# Interface chemistry of a minibinder against malate dehydrogenase

This site on malate dehydrogenase from flowering plants (Mesangiospermae) poses a mixed chemical problem. Aliphatic, aromatic and methionine side chains lie alongside basic residues and loop backbone, so a binder must cover nonpolar surface while leaving polar groups paired or in water. The starting design is a 63-residue minibinder with two helices.

Target sequence, possibly one domain of the enzyme: MAAKEPMRVLVTGAAGQIGYALVPMIARGVMLGADQPVILHMLDIEFAAEALKGVKMELIDAAFPLLKGVVATTDVVEACTGVNVAVMVGGFPRKEGMERKDVMTKNVSIYKAQASALEAHAAPNCKRFWLLPTQQTPMLSS

Starting binder sequence: DEERREYIRIIRRYIRALKSLLKLFRDGGKDAGLTEEDRRNIRRLENYLRDAEEALREEEAEQ

Modelled complex:
Amino acid sequence: MAAKEPMRVLVTGAAGQIGYALVPMIARGVMLGADQPVILHMLDIEFAAEALKGVKMELIDAAFPLLKGVVATTDVVEACTGVNVAVMVGGFPRKEGMERKDVMTKNVSIYKAQASALEAHAAPNCKRFWLLPTQQTPMLSS
Amino acid sequence: DEERREYIRIIRRYIRALKSLLKLFRDGGKDAGLTEEDRRNIRRLENYLRDAEEALREEEAEQ
């Protein structure tokens, strides 16, 4: 019997607090089921590239049986190519004192670019979850 | 004002998406089992949902 084909799951902002919470759960099968293999695509901005590599290494070291591959990249086209499910999480660091409207406006621009890449490069019928941060976060420590 | 209405639409879409995602993780957790770390991560997502719902109420009250 042939194994189930892996589903490709994109998490943007994967080095951020929300993305980092999501990726181990997806890898363990909590999102798509205990019998559905996955390939994780993780995207973040260039500033977070080293943190993203760290997340990839943690996932590989955990040796999740369902996790058949990990793509960690800052290239939006590479991240979006062939994906079946996309969880789009906000990508700009917030400044202290910025109002929620300003944060949402800047995150919308990032998401429009990601949405365009998904439209062009994702698998047909890609399911999308558009998550934006709703509160200001202090500057991230590494 | 058009910017406020668009912001409200974005928050509503975010809330809907986060609720759908939480449902997927809760239902999948019944099958796959949840670790203590998974439960902590789900609580983090629930907190973001609560913050988004509060932000929506604040924006709607300003109209």
């Amino acid at each position: 019997m042939a194994a189930k084909e892996p589903m490709r799951v994109l998490v943007t902002g994967a080095a951020g607090q929300i993305g980092y919470a999501l990726v181990p759960m997806i890898a363990r099968g909590v999102m798509l089921g205990a019998d559905q293999p996955v390939i994780l695509h993780m995207l973040d901005i260039e500033f977070a590239a080293e943190a993203l590599k760290g997340v990839k290494m943690e996932l590989i070291d955990a040796a999740f049986p369902l996790l058949k591959g990990v793509v960690a990249t800052t290239d939006v086209v590479e991240a979006c190519t062939g994906v079946n499910v996309a969880v789009m999480v906000g990508g700009f660091p917030r400044k202290e004192g910025m109002e929620r409207k300003d944060v949402m406006t800047k995150n919308v621009s990032i998401y429009k670019a990601q949405a365009s890449a998904l439209e062009a490069h994702a698998a047909p019928n890609c399911k999308r979850f558009w998550l934006l941060p709703t509160q200001q976060t202090p500057m991230l420590s590494s | 004002d058009e910017e406020r209405r668009e912001y409200i639409r974005i928050i509503r879409r975010y809330i809907r998406a986060l609720k759908s995602l939480l449902k997927l993780f809760r239902d999948g957790g019944k099958d796959a089992g949840l670790t203590e770390e998974d439960r902590r991560n789900i609580r983090r997502l629930e907190n973001y949902l609560r913050d988004a719902e509060e932000a929506l109420r604040e924006e709607e009250a300003e109209q």

All structures are computer models, and effects on binding are predicted from them rather than measured. Each mutant is made from, and compared with, the reference, meaning the best design up to that point.

## A17V+D38L

Binder Ala17, in the first helix, rests on target Phe129. Binder Asp38, in the second, touches target Met25 and forms a salt bridge with Arg28. The predicted consequence of A17V+D38L is that binding worsens. The mutant cannot be placed reliably on the target. Crowding by valine and loss of the salt bridge are both plausible causes, and neither edit is kept.

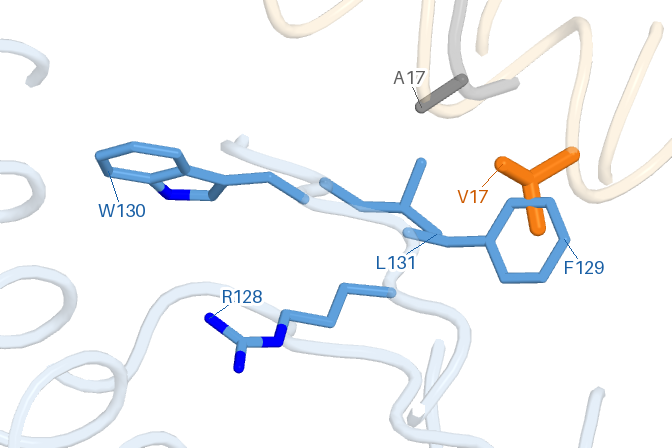
A17V overlaid on the reference pose near target Phe129 and Leu131, with the old side chain gray, the new one orange and target residues blue. Throughout, dashed lines are the polar contacts of just the one model drawn; the text follows the consensus of the predictions, so the two can differ.

## E37K

Binder Glu37, in the second helix, only grazes target Pro24. E37K is predicted to be a probably neutral change and is not retained. The lysine brushes target Tyr20, and binder Glu6 gains contact with target Met104. Position 37 seems too peripheral for its charge to matter much.

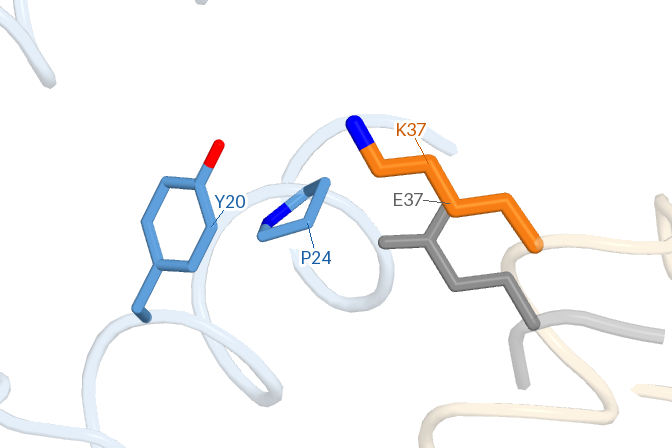
E37K beside target Tyr20 and Pro24.

## A52N

Binder Ala52, in the second helix, makes marginal contact with target Thr134. Predicted affinity for A52N is essentially unaltered, so the reference stands. The asparagine just reaches target Pro93, while binder Arg4, Glu6 and Leu24 pick up contacts without evident benefit. There is apparently room here for a somewhat larger, polar group.

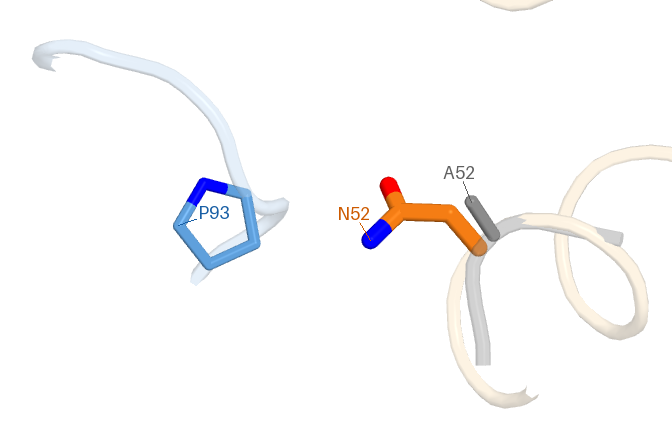
A52N near target Pro93, with the reference binder overlaid on the new pose.

## F25R

Binder Phe25, in the first helix, sits among target Leu22, Met25, Ile26, Val30 and Met31. The F25R mutant shows greatly reduced predicted binding and is discarded. No dependable bound structure emerges. The likely cost is taking a charged group out of water and into a patch whose side chains cannot pair with it.

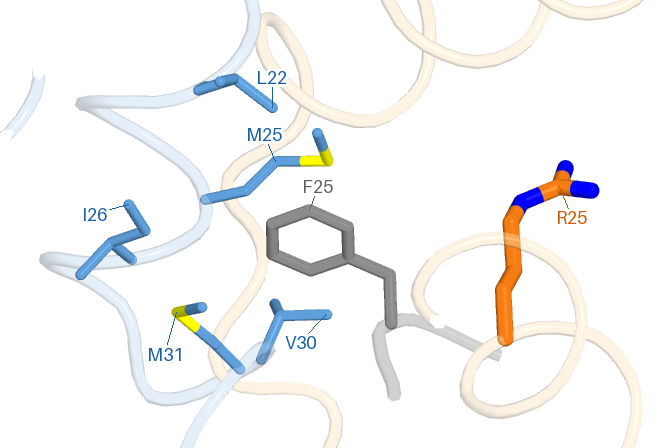
F25R overlaid on the reference pose among target Leu22, Met25, Ile26, Val30 and Met31.

## I11V+L21F

In the binder's first helix, Ile11 grazes target Met104, and Leu21 lies against target Leu22, Val87 and Phe129. With I11V+L21F, the modelled interaction is undermined, and the pair is dropped. Val11 has no persistent partner. Phe21 adds target Met31 and Leu131, but binder Ser20, Asn41 and Leu45 each lose packing. The larger ring may prop the surfaces apart, although its effect cannot be separated from that of I11V.

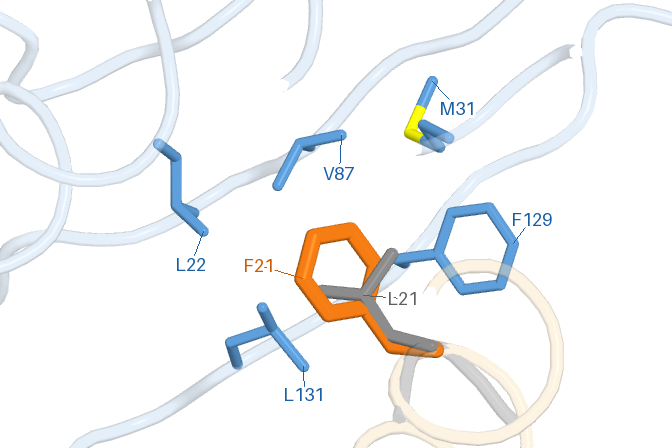
L21F with target Leu22, Met31, Val87, Phe129 and Leu131.

## I10V+F25T

Binder Ile10, in the first helix, contacts target Met104 and Val108, while binder Phe25 covers the patch around target Met25. For I10V+F25T, the prediction is that binding holds, leaving the reference unchanged.

Val10 meets target Met104, Pro133 and Thr134, and Thr25 only skims target Met25 and Val30. Binder Glu3 and Tyr14 gain hydrogen bonds to the backbone of target Lys101 and Gly90, respectively, while some packing on target Phe129 and Leu131 disappears. These gains may offset the losses. A small, uncharged residue at position 25 is thus tolerated, at least alongside I10V.

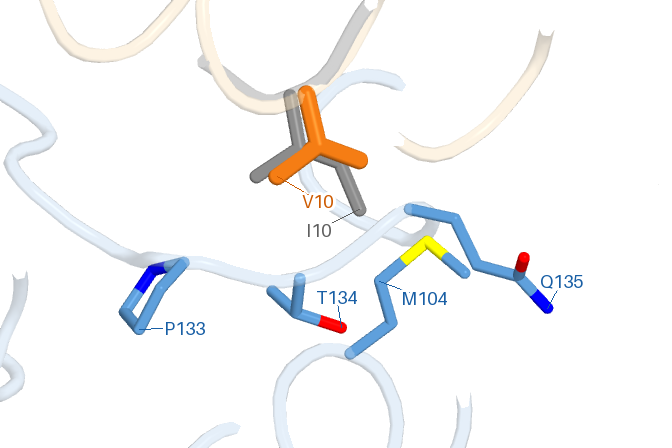
I10V near target Met104, Pro133 and Thr134, with the reference binder overlaid on the new pose.

## F25Y

This edit adds a hydroxyl to binder Phe25, whose ring contacts target Leu22, Met25, Ile26, Val30 and Met31. The calculations mark F25Y as probably a much worse binder, and it is rejected. Its position on the target is unresolved. Tyrosine may push its hydroxyl deep into the nonpolar patch, without room or a partner, whereas the shorter threonine could stay at the rim.

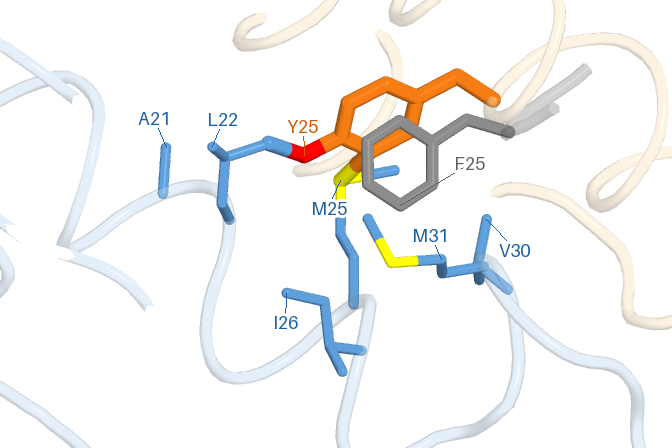
F25Y with target Leu22, Met25, Ile26, Val30 and Met31.

## F25D+G28R

Binder Phe25 occupies the same patch, and binder Gly28, a helical turn later, lightly touches target Val30. Predicted affinity for F25D+G28R is severely compromised, and neither edit is kept. Modelling yields no trustworthy arrangement of the complex. A charge at position 25 is again a likely liability, although arginine in place of glycine could also contribute.

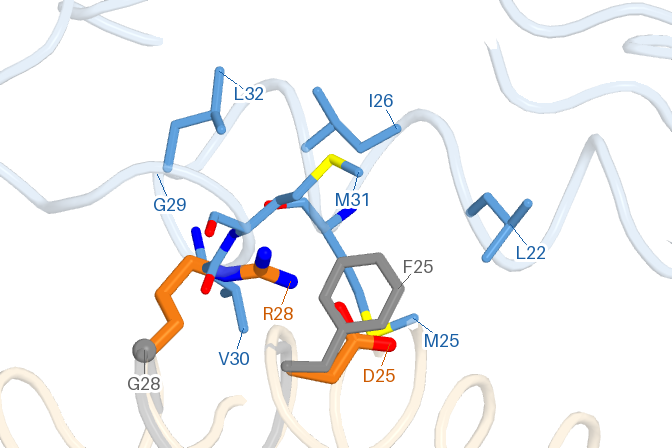
F25D+G28R overlaid on the reference pose near target Met25, Ile26, Val30 and Met31.

## L34Q

Binder Leu34, in the loop between the helices, leans on target Val30. The L34Q mutant shows reduced binding in the calculations and is set aside. Glutamine keeps no lasting contact with the target, presumably because its amide favors water over a valine side chain.

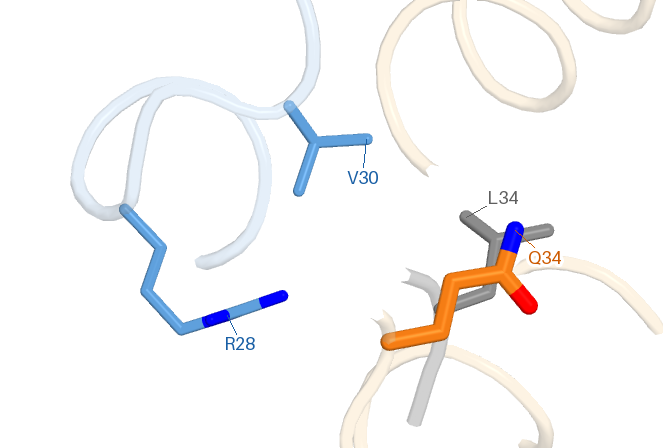
L34Q beside target Arg28 and Val30.

## L21I

Binder Leu21 contacts target Leu22 on a helix and Val87 and Phe129 on strands. Owing to L21I, the predicted interaction is reinforced, and this mutant becomes the reference.

Ile21 retains only Phe129 of those partners, and binder Ser20 loses its contact there. However, binder Ile11, Ala17 and Leu24 now engage target Phe92, Leu131 and Met31, respectively. Moving the side-chain branch toward the backbone may let the whole helix settle more closely. The earlier phenylalanine touches more target residues in a mutant that fares worse, so contacts at the edited position alone can mislead.

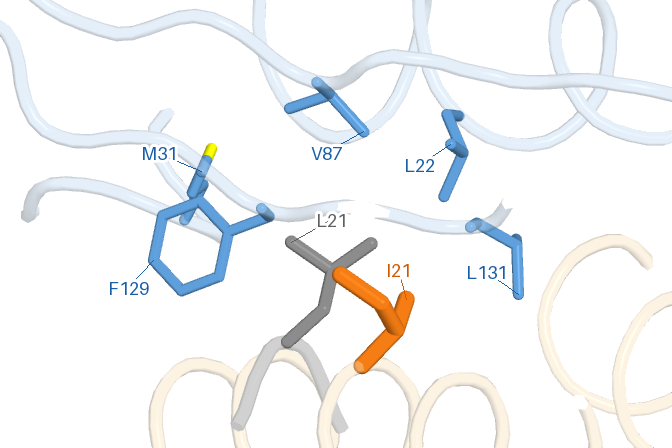
L21I with target Leu22, Met31, Val87, Phe129 and Leu131.

## I11L+Y48E

Binder Ile11 now rests on target Phe92. Binder Tyr48, in the second helix, lies against target Gln17 and Ile18 and hydrogen-bonds to the former. The expected consequence of I11L+Y48E is that binding worsens sharply, so both edits are dropped.

The binder shifts: Leu11 meets target Met104, while Glu48 touches target Thr134 and forms a salt bridge with Arg100. Contacts form around target Phe129 and Trp130, but binder Tyr7 and Ile10 lose packing. The new ion pair apparently cannot repay the disruption, which could stem from either edit.

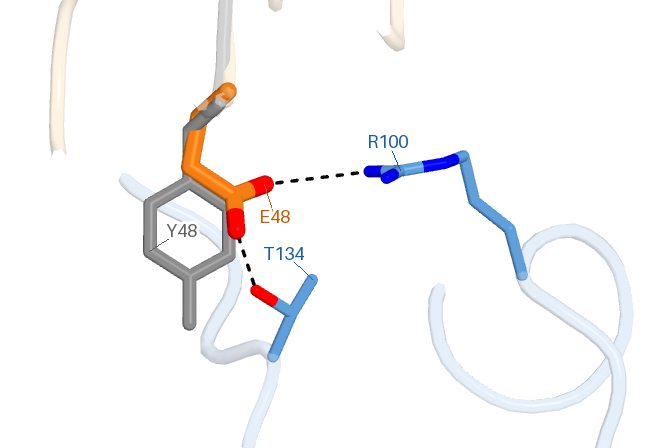
Y48E near target Arg100 and Thr134, with the reference binder overlaid on the new pose.

## R13S+E58F

Binder Arg13, in the first helix, hydrogen-bonds to the backbone of target Thr134. Binder Glu58, late in the second, pairs with target Arg94. By prediction, R13S+E58F is probably a better binder, and both edits join L21I in the reference.

Ser13 has no stable target contact, Phe58 merely brushes target Lys95, and binder Glu62 loses a salt bridge with target Arg100. These contacts do not explain the gain, and neither edit can be credited alone.

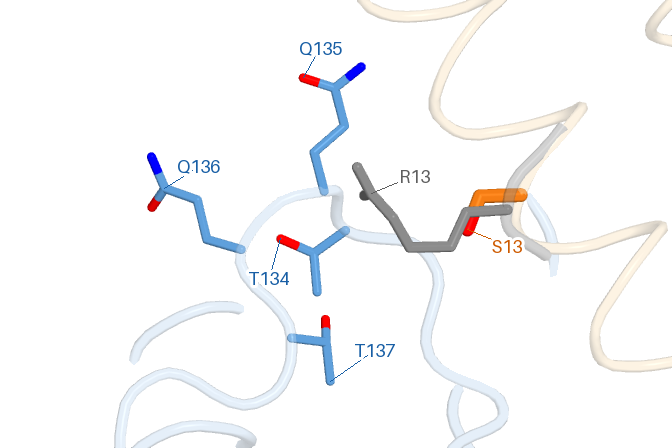
R13S beside target Thr134, Gln135, Gln136 and Thr137.

## E6A+Y14F

In the binder's first helix, Glu6 touches target Gln135. Binder Tyr14 nestles against target Phe92, Leu131, Leu132 and Pro133 and hydrogen-bonds to the backbone of Gly90 and Phe92. Computed affinity for E6A+Y14F is heavily compromised, and the reference stands.

Ala6 makes no sustained contact. Phe14 preserves most of the ring packing but loses Pro133 and the hydrogen bonds. Leaving those backbone groups without the hydroxyl is a likely cause, though E6A may share responsibility.

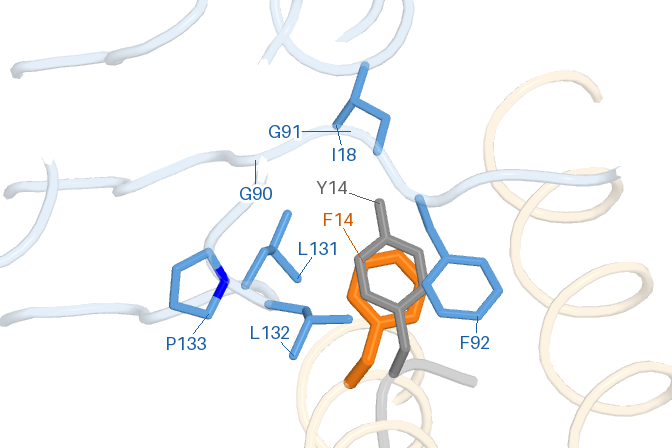
Y14F with target Gly90, Phe92, Leu131, Leu132 and Pro133.

## I10G

Binder Ile10 fits between target Met104 and loop residues Pro133, Thr134 and Gln135. The I10G mutant shows far weaker predicted binding and is not adopted. Glycine makes only glancing contact with the loop. It probably leaves a gap that isoleucine or valine can fill, and may also loosen the helix.

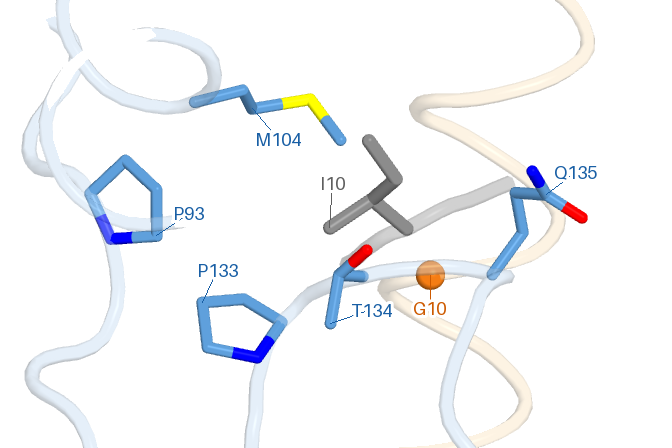
I10G with target Met104, Pro133, Thr134 and Gln135.

## L24E+L34Q

Binder Leu24, in the first helix, covers target Met31 and Phe129, and binder Leu34 contacts target Val30. With L24E+L34Q, the modelled interaction is strongly undermined, and the pair is rejected. Glu24 scarcely reaches the same partners, and Gln34 grazes target Arg28. Both edits trade nonpolar packing for polar groups. L34Q is unfavorable alone in the starting design, and a carboxylate at position 24 plausibly adds to the penalty.

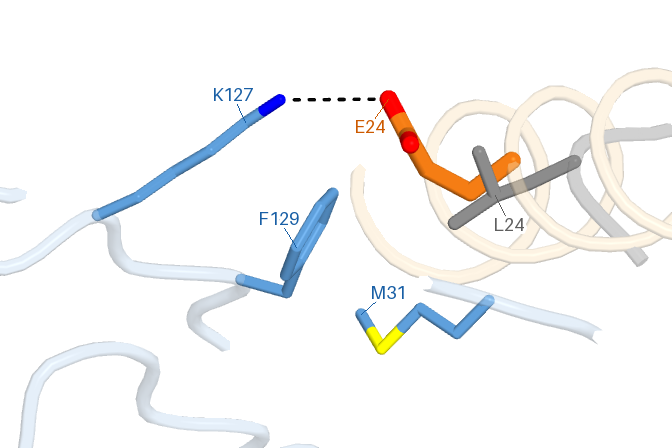
L24E with target Met31, Lys127 and Phe129.

## A32I

Binder Ala32, at the end of the first helix, lightly touches target Arg28, Gly29 and Val30. Predicted affinity for A32I is improved, and the edit is carried forward. Isoleucine packs against all of these and reaches target Ala34, while binder Glu3 gains contact with target Lys101. The larger side chain probably fills space that alanine leaves open.

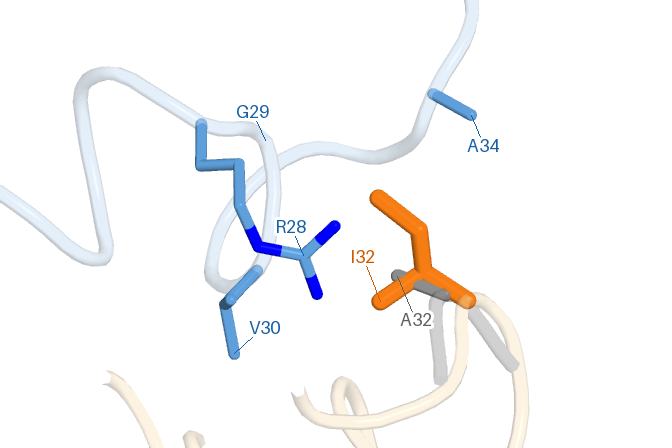
A32I with target Arg28, Gly29, Val30 and Ala34.

## The resulting design and the site's preferences

The best design overall carries R13S+L21I+A32I+E58F. It is predicted to bind far better than the starting design, and its interface is modelled with confidence.

Final binder sequence: DEERREYIRIIRSYIRALKSILKLFRDGGKDIGLTEEDRRNIRRLENYLRDAEEALRFEEAEQ

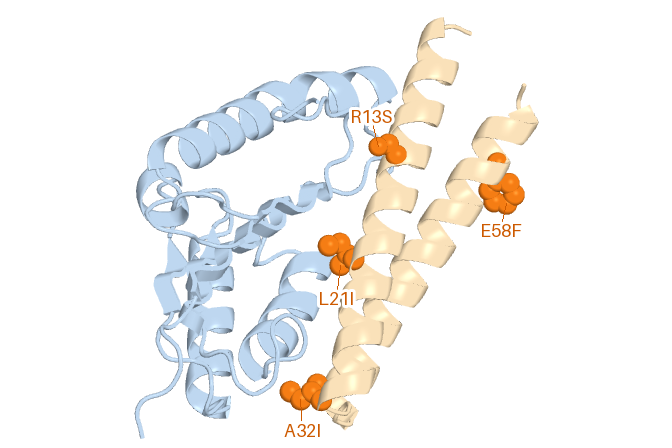
The whole final complex, with the target pale blue, the binder pale orange and side chains that differ from the start as orange spheres.

The predictions favor a largely nonpolar face on the binder's first helix. Position 10 suits a branched aliphatic residue against target Met104 and Pro133. Position 14 appears to need tyrosine, which combines ring packing with a hydrogen bond to the backbone of target Gly90. Isoleucine is favored at 21, on target Phe129, and at 32, beside target Val30. Leucine suits positions 24 and 34, and phenylalanine at 25 fits the patch around target Met25.

The second helix supplies Asp38, paired with target Arg28, and Tyr48, against target Ile18 and Phe92. Both seem worth preserving, although the evidence comes from paired edits. Positions 37 and 52 appear more tolerant.

The predictions disfavor a charge or tyrosine at binder position 25, glycine at 10, glutamine at 34, and probably a charge at 24 or extra bulk at 17 and 21. Overall, they favor nonpolar side chains sized to let the helices lie close to the target, with polar groups placed where they find a partner or remain in water.